# Substitutions in a nanobody designed against a Lacticaseibacillus HTH cro/C1-type protein

The target was an HTH cro/C1-type domain-containing protein from Lacticaseibacillus.

Target sequence: MLQRAAKDVKVSIKNRLNERGMTQREIGKMLGISAQQMSRAVAGASGPRDIEIREQIYKILGMDEKEV

Starting nanobody, numbered sequentially along the chain: QVQLQESGGGLVQAGGSLRLSCAASGHTSSIISMGWFRQAPGKEREFVGAIQWRDGSTSYADSVKDRFTISRDNAKNTVYLEMNNLKPEDTAVYYCAALLVRVDSSGGKDYKMYWGQGTQVTVSS

All structures and outcomes described here were computed, so each comparison reflects a prediction and not a measured affinity.

## 1. Q52S, L99F and K109Q

Combining Q52S in CDR2 with L99F and K109Q in CDR3 gave a much poorer predicted binder than the starting design. L99 had rested against the target's M30, L31 and I60, whereas phenylalanine kept only the last two. Serine gave up the faint contacts of Q52, and position 109 remained marginal. A rigid ring may fit badly beside M30, but the three effects could not be separated.

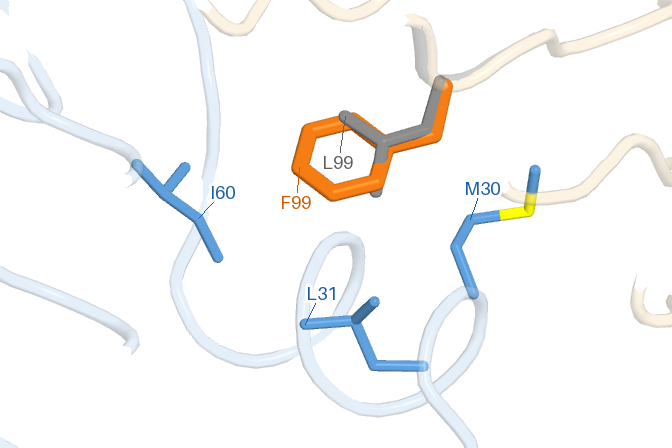
L99F near target M30, L31 and I60, with the old binder laid onto the new pose; in close-ups the old side chain is gray, the new one orange and target residues blue. Each close-up shows one of several predicted models, with close polar atoms joined by dashes; the text goes by what most predictions agree on, which may be fewer bonds.

## 2. S33A

The CDR1 substitution S33A also made the starting design a much poorer predicted binder. Serine had both touched target M30 and hydrogen-bonded to its backbone. Alanine, lacking the hydroxyl, kept the contact but not the bond, and the binder's L99 lost its own contact with M30. The hydrogen bond probably helped to seat the nanobody on this helix.

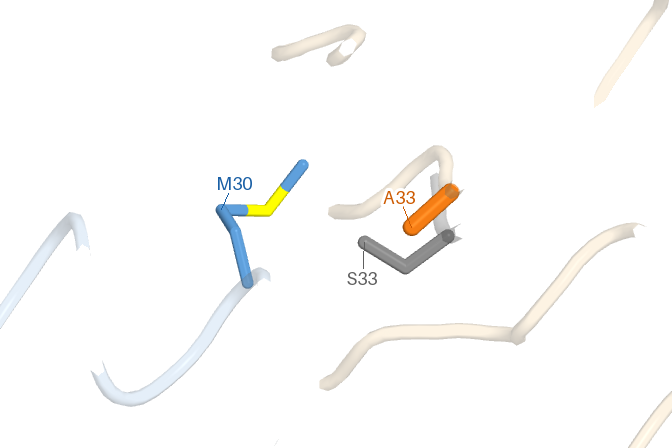
S33A beside target M30.

## 3. I32L

With I32L in CDR1, the nanobody became a better predicted binder, and this variant was adopted as the working design. Isoleucine had only grazed target M30, and leucine made no lasting contact with the target. The contacts therefore did not explain the gain, although moving the side-chain branch away from the backbone might have eased the loop's conformation.

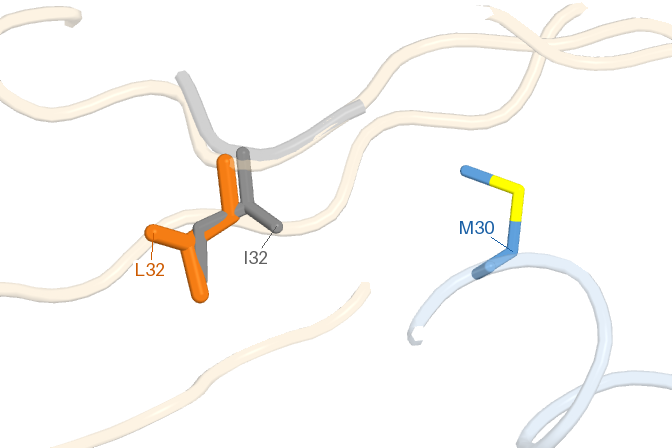
I32L and nearby target M30.

## 4. D55S, R102Y and M113F

D55S in CDR2, together with R102Y and M113F in CDR3, yielded a better predicted binder, and all three were carried forward. Positions 55 and 102 had no persistent target contact before or after. Phenylalanine at 113 retained methionine's contacts with target M22, M30 and I60, though not I27, and the binder's Y111 gained a contact with I60. An aromatic ring plausibly suited this hydrophobic patch, but this variant alone could not assign the credit.

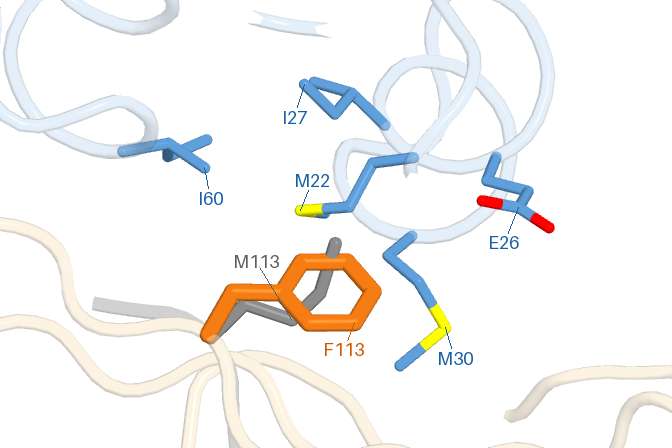
M113F among target M22, E26, I27, M30 and I60.

## 5. F113M

Reverting one position, F113M, produced a much poorer predicted binder than the working design. Methionine still met target M22 and M30 but no longer reached I60. Because S55 and Y102 remained, the comparison isolated the value of F113, whose broad, rigid ring probably covered the patch better than a flexible chain.

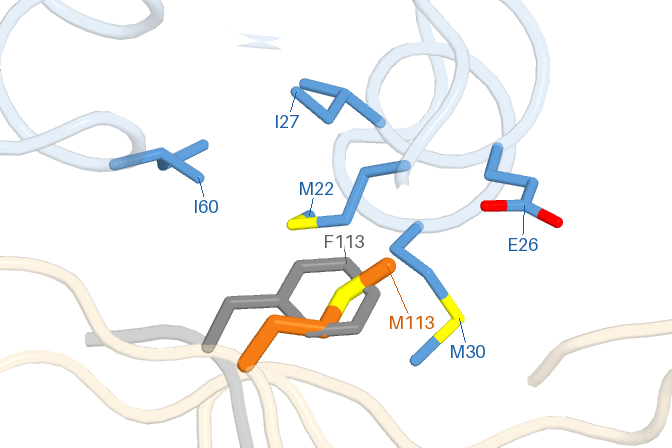
F113M among target M22, E26, I27, M30 and I60.

## 6. S57I

S57I in CDR2 left the nanobody about as good a predicted binder as before, and it was not retained. Neither residue made lasting contact with the target, so the added hydrophobic surface apparently had nothing to bury itself against.

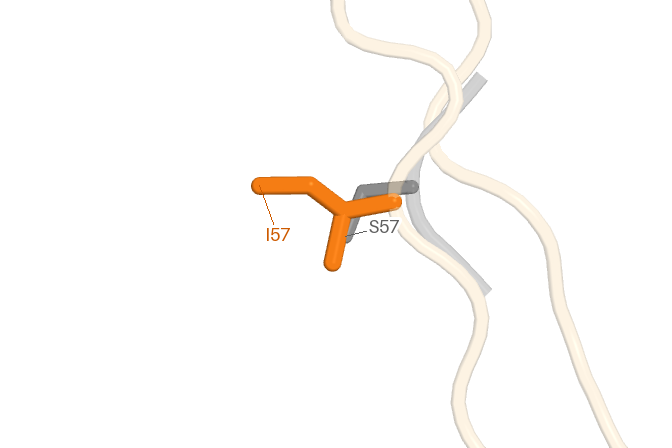
S57I, with no target residue close enough to be drawn.

## 7. A97G

The variant carrying A97G in CDR3 was a poorer predicted binder. The alanine methyl group had lain against target M30, which glycine scarcely reached, and the binder's F113 also lost contact with target I60. Removing the methyl group may have left a small gap or loosened the base of the loop.

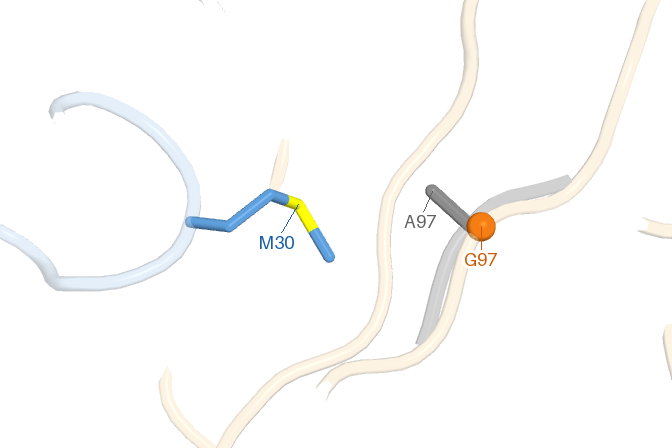
A97G beside target M30.

## 8. L99I

A better predicted binder resulted from L99I in CDR3, which joined the working design. Isoleucine kept leucine's contacts with target M30 and L31, but neither it nor the binder's Y111 now engaged I60. The contacts alone did not account for an improvement. The β-branched side chain may have fitted M30 and L31 more closely or steadied the loop.

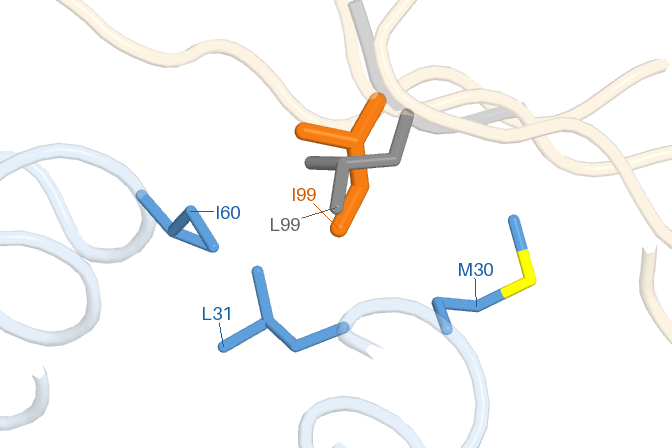
L99I near target M30, L31 and I60.

## 9. S57R, I99L and F113M

Adding S57R in CDR2 while making the reversions I99L and F113M gave a much poorer predicted binder. R57 gained a hydrogen bond to the backbone of target G32, L99 regained I60, and M113 touched the same residues as F113 had. The reversions probably dominated, since earlier single substitutions had favored I99 and F113. More contacts did not necessarily mean a better fit.

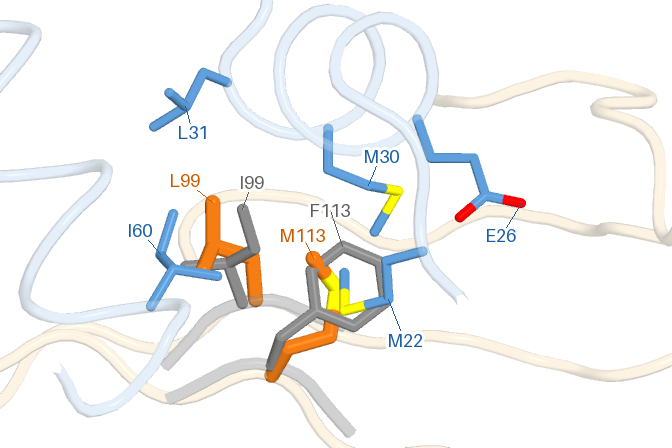
F113M and I99L near target M22, E26, M30, L31 and I60.

## 10. G35R, D110Y and Y111M

G35R in CDR1, with D110Y and Y111M in CDR3, made a much poorer predicted binder, which adopted a different pose. Where glycine had grazed target M30, arginine formed a salt bridge with E26 and a hydrogen bond to the G21 backbone, the partners originally held by the binder's R45. Y110 lay against target K59, which aspartate had only brushed. M111 exchanged tyrosine's contacts with target Q56 and K59 for R20, M22 and I60, including a backbone hydrogen bond with I60. Bulk at 35 may have displaced the target, but no substitution was isolated.

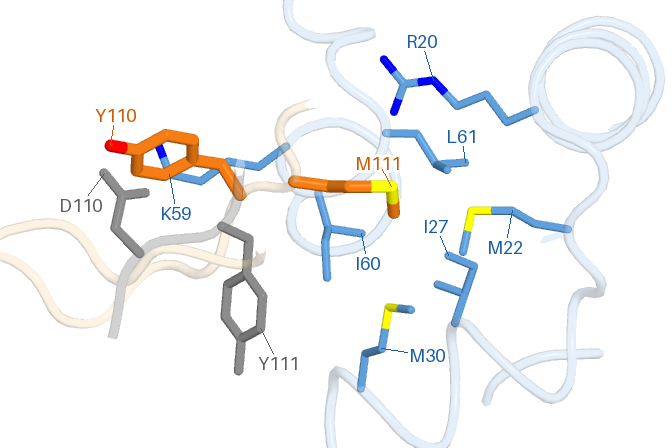
Y111M and D110Y near target R20, M22, I27, M30, K59, I60 and L61, with the old binder laid onto the new pose.

## 11. M34W, Q52N and Y111V

The combination of M34W in CDR1, Q52N in CDR2 and Y111V in CDR3 was a much poorer predicted binder, and it could not be placed reliably on the target. In the working design, M34 grazed target M30, Q52 by now hydrogen-bonded to the M30 backbone, and Y111 covered Q56 and K59. Tryptophan might have crowded the nanobody core, or the shorter residues might have fallen short of their partners, but the cause remained unresolved.

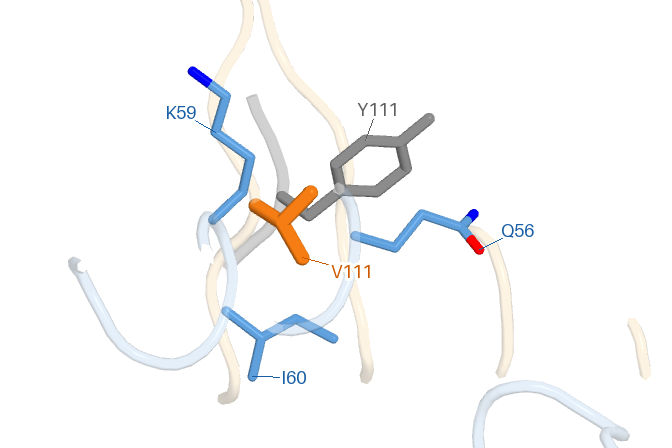
Y111V near target Q56, K59 and I60, with the variant laid onto the earlier design's pose.

## 12. Q52F, I99V and Y111D

A much poorer predicted binder, again in an altered pose, came from Q52F, I99V and Y111D together. F52 traded the hydrogen bond to target M30 for contacts with M22, E26, I27, M30 and I60, largely the patch that the binder's F113 had occupied. V99 met target K29 and M30 instead of M30 and L31, while D111 left Q56 and K59 for a salt bridge with R25. These new interactions apparently did not compensate for the lost arrangement, though no single substitution could be blamed.

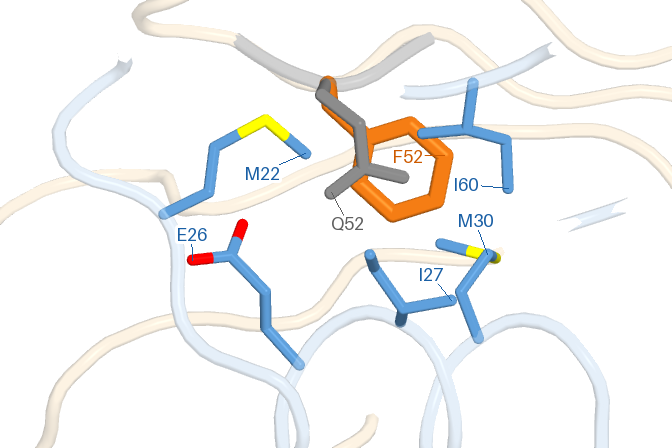
Q52F among target M22, E26, I27, M30 and I60, with the old binder laid onto the new pose.

## 13. Y111A

Y111A alone was enough to make the working design a much poorer predicted binder. Tyrosine had lain against target Q56 and K59, whereas alanine made only glancing contact with K59 and I60. The ring probably supplied a broad surface for the aliphatic parts of these long polar side chains. Its removal may also have contributed to the losses with methionine, valine and aspartate at this position.

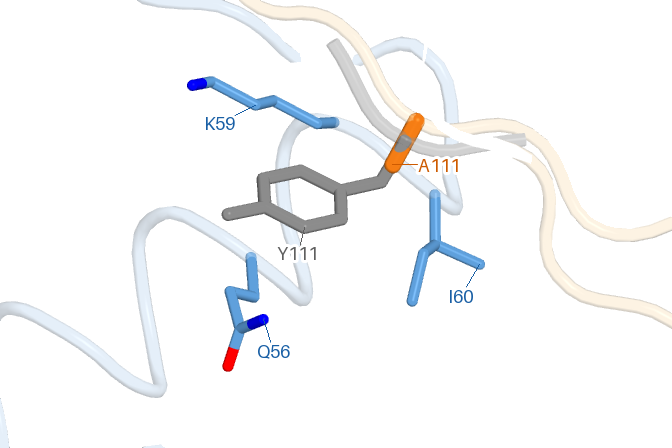
Y111A near target Q56, K59 and I60.

## 14. S59G, A97I and F113Y

With S59G in CDR2 and A97I and F113Y in CDR3, the nanobody was a much poorer predicted binder. Binder position 59 stayed clear of the target, and I97 still met target M30, but Y113 kept only I60, losing M22 and M30. Target E26 lost its salt bridge with the binder's R45 and its contact with W115. The binder gained contacts from F47 to E26 and from A50 to M30, and a hydrogen bond from the Y60 backbone to K29. Extra bulk at 97 or a hydroxyl in the hydrophobic patch could have driven this rearrangement.

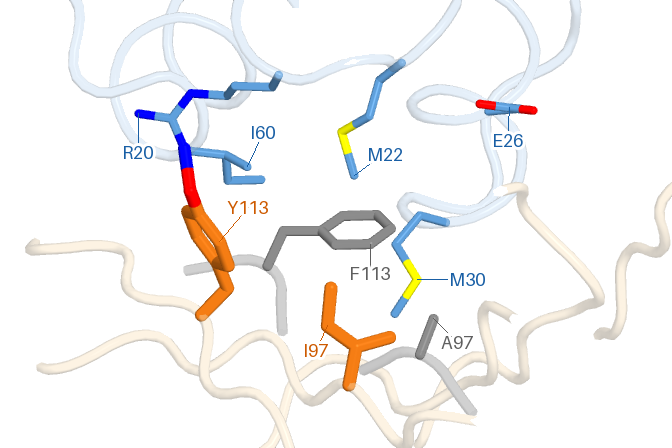
F113Y and A97I near target R20, M22, E26, M30 and I60.

## 15. G35H

The single CDR1 substitution G35H gave a much poorer predicted binder, with no dependable placement on the target. Glycine had sat at the edge of contact with target M30, and its lack of a side chain probably left the space that M30 needed. Such crowding would also fit the altered pose of the earlier variant containing G35R.

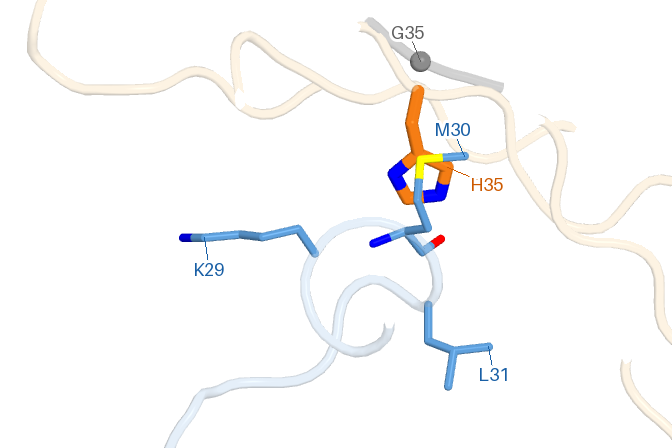
G35H near target K29, M30 and L31, with the variant laid onto the earlier design's pose.

## 16. Q52F

On its own, Q52F in CDR2 gave a predicted binder comparable to the working design, and it was not adopted. Phenylalanine replaced the hydrogen bond to the target's M30 backbone with contacts to M30, L31 and G32, apparently an even exchange. Q52F by itself was thus unlikely to explain the loss seen when it accompanied I99V and Y111D.

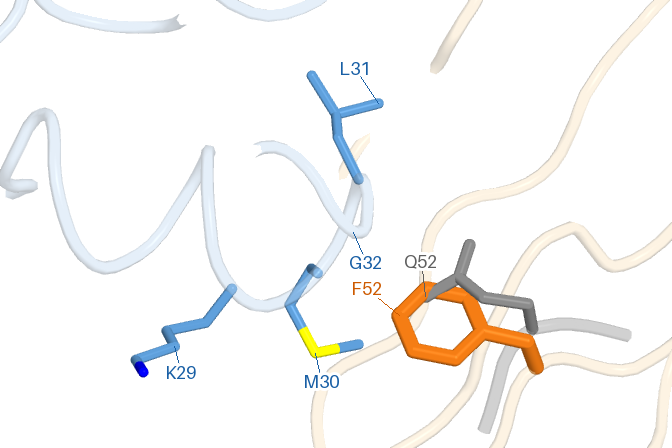
Q52F near target K29, M30, L31 and G32.

## The final design and the target's preferences

The best design was variant 8, carrying I32L, D55S, L99I, R102Y and M113F. It was a much better predicted binder than the starting nanobody, and its interface was modelled with confidence.

Final sequence: QVQLQESGGGLVQAGGSLRLSCAASGHTSSILSMGWFRQAPGKEREFVGAIQWRSGSTSYADSVKDRFTISRDNAKNTVYLEMNNLKPEDTAVYYCAAILVYVDSSGGKDYKFYWGQGTQVTVSS

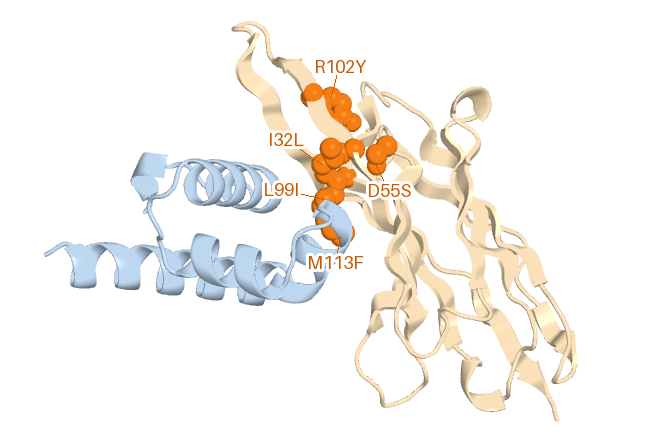
The final complex, with the target pale blue, the binder pale orange and side chains differing from the start shown as orange spheres.

The predictions favored a binder that enclosed target M30. This drew on a hydroxyl at binder position 33 to bond with the M30 backbone, a small alanine at 97, and isoleucine at 99 against M30 and L31. Phenylalanine was preferred at 113, over target M22, M30 and I60, as was tyrosine at 111, along Q56 and K59. Position 52 accepted either glutamine or phenylalanine, and leucine was favored at 32 for reasons the contacts did not reveal.

Framework residues completed the modelled interface, although none was varied. R45 paired with target E26 and the G21 backbone, F37 met E26 and M30, F47 lay against K29, and W115 touched E26.

The predictions argued against adding bulk at binder position 35, removing the hydroxyl at 33 or the methyl group at 97, and giving up the aromatic rings at 111 and 113. They favored a close fit around target M30 over new salt bridges gained in a shifted pose.